Client: What is the starting design, and how does it sit on its target?

The target is the bacterial CRISPR-associated endonuclease Cas2: MYAIAYDLNTDAAERHGAWAKIARVLESHGFCRQQGSVFYGDENTSAMTCARAVLELYDKYPWFWEVVRDMRMLRISEQDDLLAIVPNRLRLDQQDAA

The starting binder is a nanobody: QVQLQESGGGLVQAGGSLRLTCALSERTDSINVLGWFRQPPGKEREFVASLLLMVGPAHYTDSVKGRFTISRDNAENTLYLQMNSLKTEDTAVYYCAASGGLILKDPSGDYYWGQGTQVTVSS

Computed backbone of the complex, before any changes:
């Protein structure tokens, strides 16, 4: 599974409405938001899936190069929810990992 | 470990051409973007050009558009910068860089760096 994480120039991103537009492109390639600028794919996403998403951003948005500061693809073999490992004596209730 | 070694720098007259070469020590399947930076005398390092390997888009800083061309040879594991119509303001130490990310743009990024090659453009 792959994830995409990115960092934008805030002022340029606001001028172009970039957060919503980038999110829509990533979602159209099978990524789902996990945090603000962190999107996870599924078991079928590959490095090529990430590259195609970036290519669409360049093709669709002439401003993308101006706005983006960094973007990375991360190969994810496993993930854990740190809040799910809080000791039982400290928890107010029990939650499933998301 | 990816190691980068630049060559092809030197002294050239304004209006002339030069081709820089960057040899990578191994195949780049963990590397997704390559690029060139430069450090003019007394200035900070600045972005020149980048190439996203999987799909091929190149980006250039405005001052070199139409004059410089970034390219690579997968068979030789080599990155090139063809520099045409050189100007005195192109004088700098040129560095190649490699990253596992998808964007290579910030001069302070955590990249694999070459040692640099001097380019001097005389009037």

Consultant: Every structure and binding verdict here comes from computation, not experiment. Numbering is sequential along each chain, with no antibody scheme.

The binder's CDR2 lies along a target helix: L52, M54, V55 and P57 cover the target's A47, M48, A51, V54, L55 and Y58. Binder H59 meets target Y58 and W65, and framework F47 also rests on W65. In CDR3, L102 and I103 lie against the target's V68 to M73 stretch, while K105 hydrogen-bonds to the backbone of target W65 and V68. This design is our initial baseline.

Client: What does M54->V + I103->K do to the binder?

Consultant: It is predicted to bind far worse, with no reliable pose. Binder M54 had covered target A47, M48 and A51, and I103 had met V68, D70 and M71. Shortening one hydrophobic side chain and charging the other could each hurt, and their effects cannot be separated.

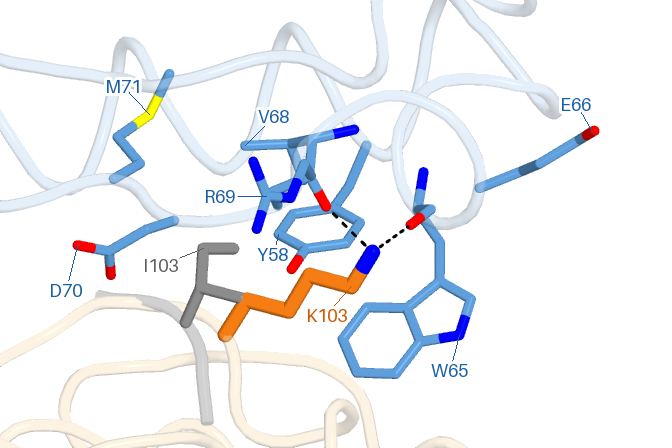
I103->K near target V68, D70 and M71, with the old side chain gray, the new one orange and target residues blue. Only one of the repeated predictions is pictured each time, with dashes for its possible hydrogen bonds; the text goes by what most predictions agree on, which may be fewer bonds.

Client: How about H59->L in CDR2?

Consultant: The modelled interaction gets weaker. Leucine still touches target Y58 and W65, and the binder gains contacts elsewhere, so the contacts alone don't explain it. Histidine's flat, polar ring may suit these aromatic neighbours better.

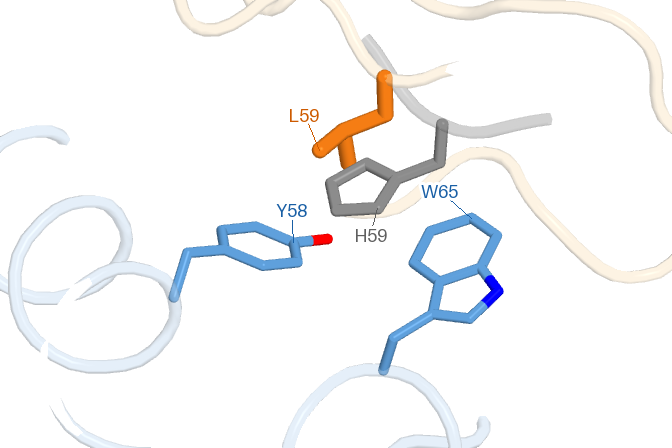
H59->L beside target Y58 and W65.

Client: And V55->L, in the same loop?

Consultant: Predicted binding is about the same. Valine meets target A51 and L55, and the longer leucine also reaches M48 and R52, without evident benefit. The baseline keeps valine.

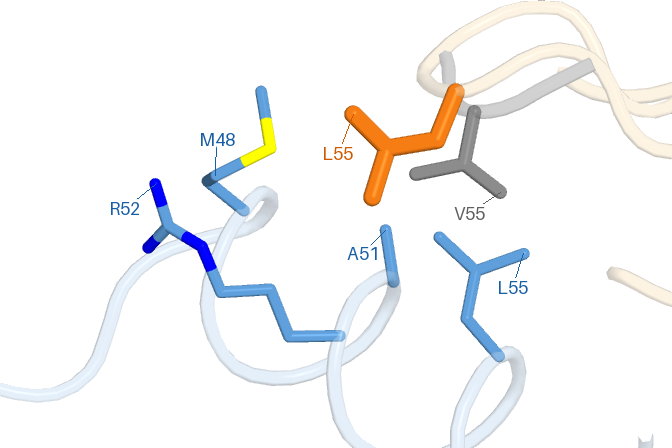
V55->L with target M48, A51, R52 and L55.

Client: What happens with G101->F + L102->V in CDR3?

Consultant: The pair is expected to reduce affinity sharply, and no dependable pose emerges. Binder G101 only grazed target M71 and R72, whereas L102 nestled against V54, M71 and M73. Replacing a flexible glycine might distort the loop, and valine offers less packing surface; either could be responsible.

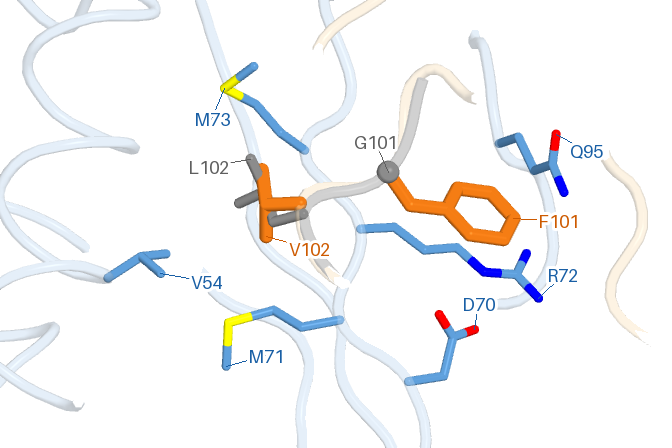
G101->F + L102->V near target V54, M71, R72 and M73.

Client: What about M54->L?

Consultant: Modelled affinity is essentially unchanged. Leucine covers target A47, M48 and A51 just as methionine does, suggesting that either hydrophobic side chain serves this patch. Methionine stays.

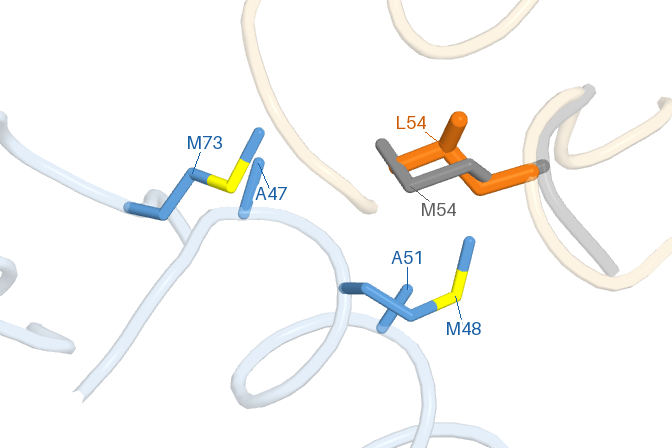
M54->L against target A47, M48 and A51.

Client: And L102->V by itself?

Consultant: That is predicted to impair binding severely. Valine keeps the backbone-to-backbone hydrogen bond with target M71 and still touches V54 and M71, but it no longer reaches M73. I infer that this hydrophobic spot needs a longer side chain.

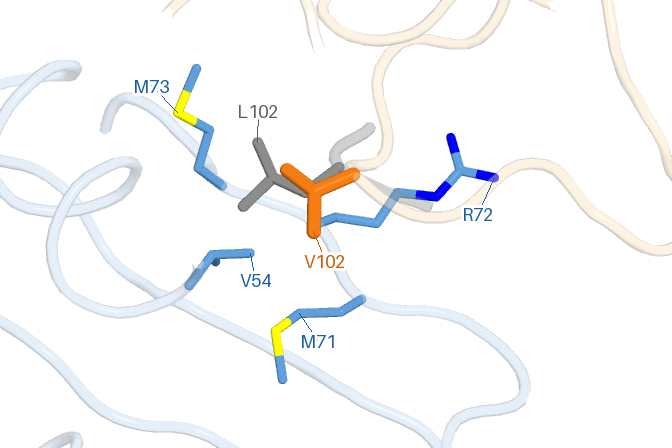
L102->V with target V54, M71, R72 and M73.

Client: How does I103->L + L104->I fare?

Consultant: This candidate is predicted to bind worse. Binder residue 103 still meets target V68, D70 and M71, and 104 still only brushes W65. Unchanged partners offer no explanation, though moving the side-chain branches might alter the fit at either position.

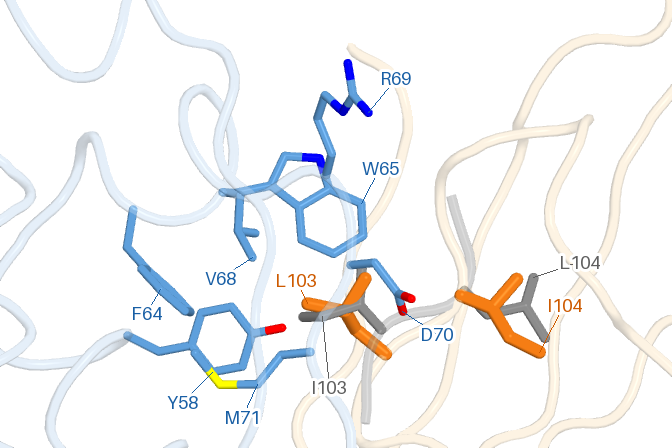
I103->L + L104->I near target W65, V68, D70 and M71.

Client: What comes of G100->E + L102->F?

Consultant: Together they are expected to enhance affinity, and both enter the baseline. Binder F102 keeps leucine's contacts with target V54, M71 and M73, including the backbone bond to M71. It adds packing against R72 and a backbone hydrogen bond to Y58. E100 just grazes target R72, where glycine had no steady contact.

Elsewhere, binder K105 gains a bond to the backbone of target E66, and binder M54 trades target A47 and M48 for L55. The larger ring plausibly fills its site better, but this candidate alone cannot apportion the credit.

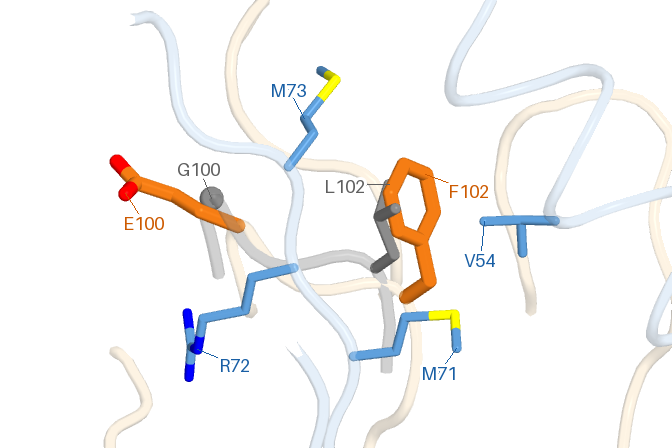
G100->E + L102->F with target V54, M71, R72 and M73.

Client: From that baseline, what does N32->H + K105->V do?

Consultant: The modelled interaction gets much weaker. In CDR1, H32 settles against target M73, which asparagine hardly reached. V105 still touches target W65 but cannot make lysine's hydrogen bonds to the backbone of W65, E66 and V68. The binder also loses F47's contact with W65 and D106's salt bridge to target R69. I suspect the missing lysine, although the mutations come together.

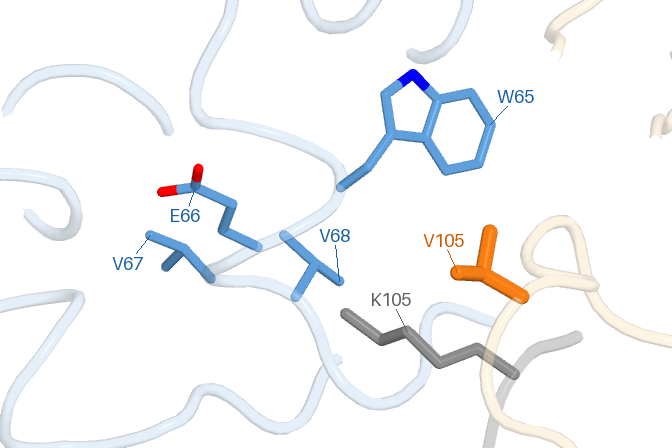
K105->V beside target W65, E66, V67 and V68.

Client: And H59->E + L104->V?

Consultant: They are predicted to impair binding greatly. Binder E59 keeps target W65 but loses Y58, while residue 104 remains marginal to W65. A carboxylate may be a poor partner for these aromatic rings, though the valine could contribute too.

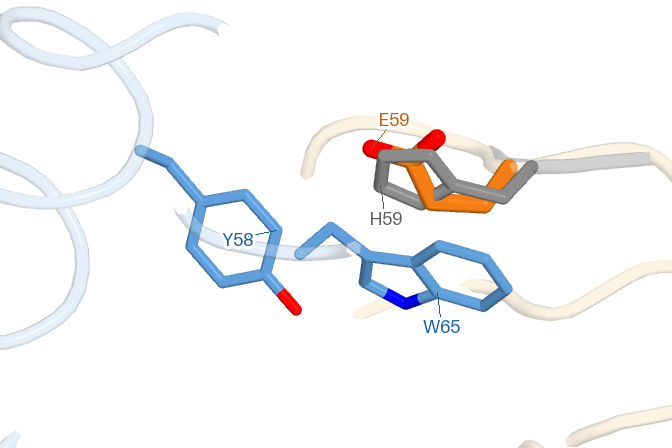
H59->E next to target Y58 and W65.

Client: What is the prediction for F102->M + K105->Y?

Consultant: It is predicted to bind much worse, and no trustworthy placement is found. The binder gives up both the ring against target V54 and M71 to M73 and the amine bonded to the target's backbone. Either loss might unseat CDR3.

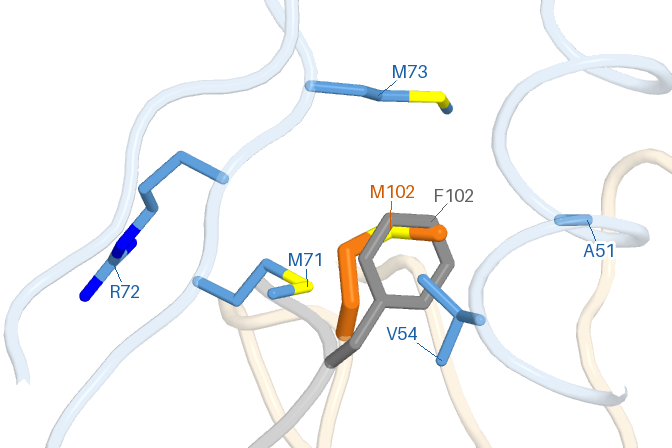
F102->M near target V54, M71, R72 and M73.

Client: How about D106->L, also in CDR3?

Consultant: This is expected to reduce affinity. Aspartate's salt bridge with target R69 becomes simple packing, and binder F102 shifts from target M71 and R72 toward C50 and A51. Either the lost charge pairing or that shift could account for it.

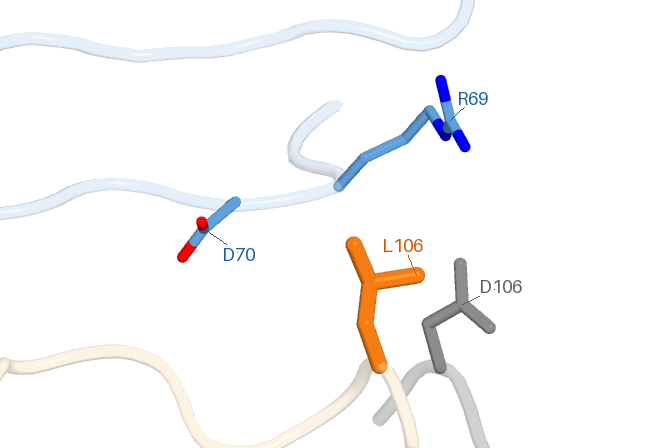
D106->L beside target R69 and D70.

Client: What if F102->L is made, with E100 kept?

Consultant: The modelled interaction gets weaker. Leucine touches the same target residues, V54, M71, R72 and M73, and keeps the backbone bond to M71. The hydrogen bond to target Y58 disappears, as does binder D106's salt bridge. This reversal shows that phenylalanine itself contributes to the prediction, perhaps by filling the space more fully.

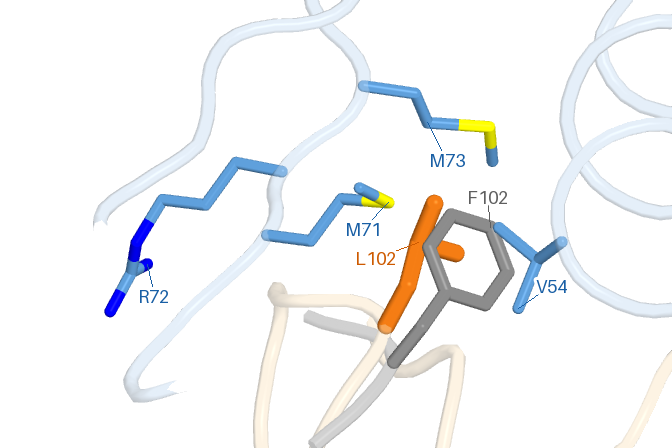
F102->L among target V54, M71, R72 and M73.

Client: And K105->M alone?

Consultant: It is predicted to bind far worse, with no credible pose. Methionine is similar to lysine in length and could in principle lie against target W65, but it has no amine to donate hydrogen bonds to the backbone carbonyls of W65, E66 and V68. That points to the charged tip as the feature that matters.

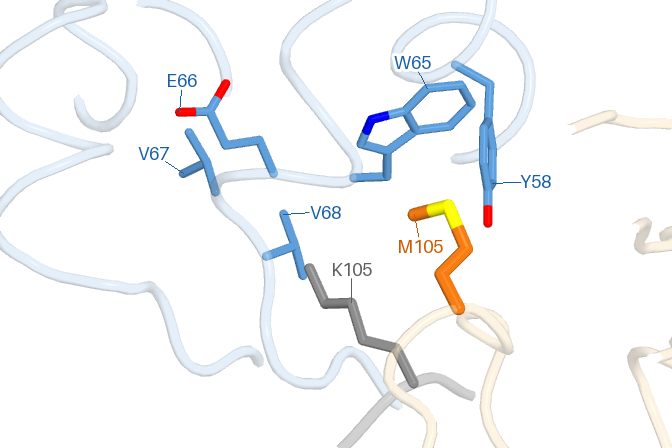
K105->M near target W65, E66, V67 and V68.

Client: What does T28->S do in CDR1?

Consultant: Expected affinity holds about level, and the baseline keeps threonine. Neither residue contacts the target steadily. Binder D106's salt bridge with target R69 drops out here at no clear cost, so that bridge may be dispensable.

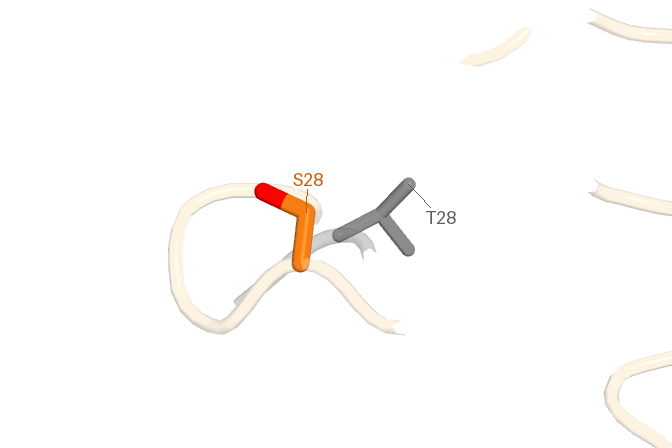
T28->S, with no target residue close enough to be drawn.

Client: How does P57->F in CDR2 fare?

Consultant: It is predicted to improve binding, and F57 joins the baseline. In the previous baseline, proline touched only target Y58; phenylalanine spans both L55 and Y58. A broad nonpolar ring plausibly suits those leucine and tyrosine side chains.

Its neighbours resettle too. Binder L52 moves from target Y58 to V54, and binder M54 leaves target L55 to regain A47 and M48. Binder F102's hydrogen bond to Y58 is lost, so the gain evidently does not need it.

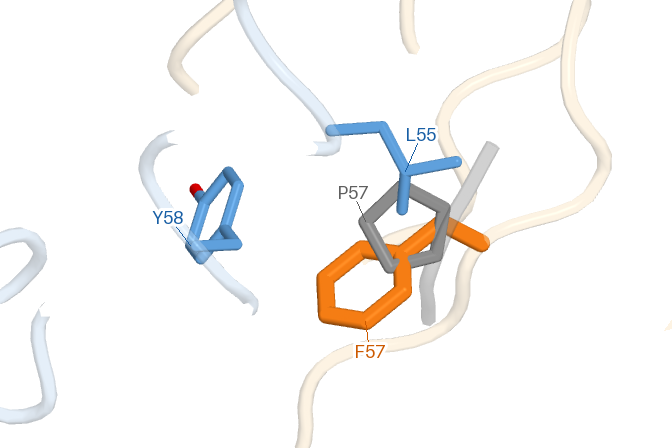
P57->F against target L55 and Y58, with the old binder laid onto the new pose.

Client: What about S99->Q in CDR3?

Consultant: That is expected to reduce affinity substantially. Serine only skims target R72, and glutamine merely skims D70 as well. Farther along, the binder loses I103's contact with target F64 and K105's bond to E66, while V55 loses target R52. The larger side chain may nudge the loop out of position.

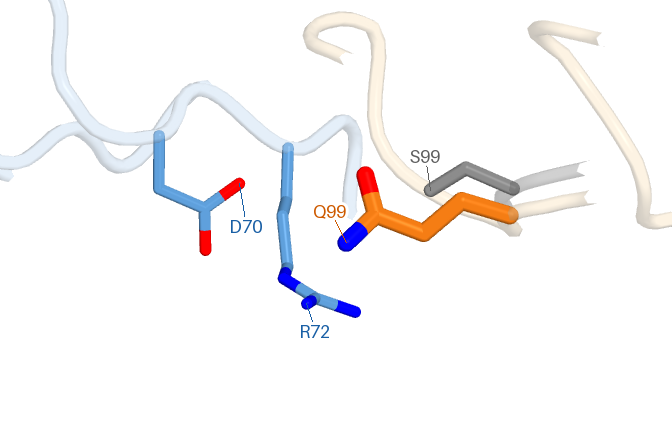
S99->Q near target D70 and R72.

Client: And F57->W?

Consultant: The candidate is predicted to bind worse. Tryptophan still covers target L55 and Y58, and binder F102's bond to Y58 returns. However, the binder's L52, M54 and V55 lose their contacts with target V54, A47 and A51, respectively. The bulkier ring may shift CDR2 along the helix.

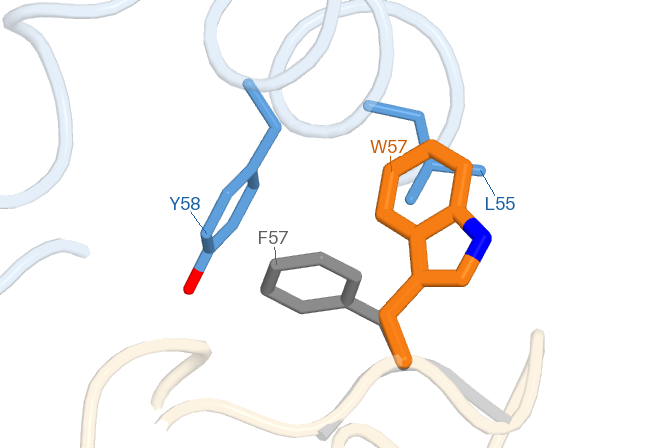
F57->W with target L55 and Y58, the old binder laid onto the new pose.

Client: What does V55->I do?

Consultant: The modelled interaction gets far weaker. Isoleucine keeps target A51 and L55 but loses R52, and binder F102 loses target A51 and R72. Leucine was tolerated on the earlier baseline, so size alone is an unconvincing reason. Isoleucine's shape may fit poorly, but these contacts hardly explain so large a drop.

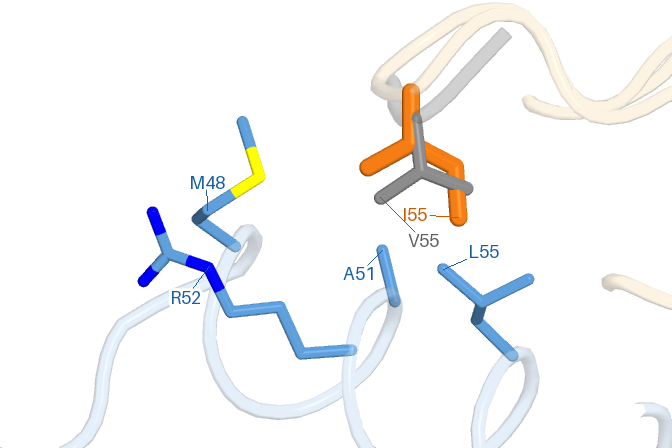
V55->I beside target M48, A51, R52 and L55.

Client: Which design comes out best overall?

Consultant: The one carrying P57->F + G100->E + L102->F. It is predicted to bind far better than the start, and its interface is modelled with confidence.

Its sequence is: QVQLQESGGGLVQAGGSLRLTCALSERTDSINVLGWFRQPPGKEREFVASLLLMVGFAHYTDSVKGRFTISRDNAENTLYLQMNSLKTEDTAVYYCAASEGFILKDPSGDYYWGQGTQVTVSS

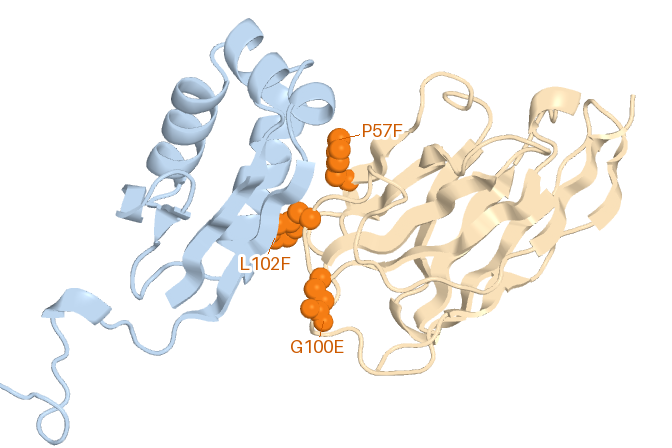
The whole final complex, with the target pale blue, the binder pale orange and the side chains that differ from the start as orange spheres.

Client: So what does this target want from a binder?

Consultant: The predictions favor hydrophobic packing along its helix and the neighbouring strand, secured by hydrogen bonds to its backbone.

In CDR3, they favor phenylalanine at binder 102, lying among target C50, A51, V54 and M71 to M73 and bonding backbone to backbone with M71. Leucine is less favorable there, and valine much less. They also favor lysine at 105, bonded to the backbone of target W65, E66 and V68. I103 covers target F64, V68, D70 and M71, though it was only changed alongside other mutations. E100's own contribution is unresolved.

In CDR2, phenylalanine at 57 is preferred over proline or tryptophan against target L55 and Y58. Binder 54 accepts methionine or leucine, and 55 accepted valine or leucine on the starting design. Histidine at 59 is favored beside target W65, on which binder F47 also rests, and binder L52 covers target V54.

The predictions argue against removing the amine at 105, shrinking 102, or placing isoleucine at 55, glutamine at 99, or leucine at 59 or 106. Added bulk or extra contacts do not by themselves raise predicted affinity; the favored side chains appear to fill their own sites while leaving the rest of both loops well seated.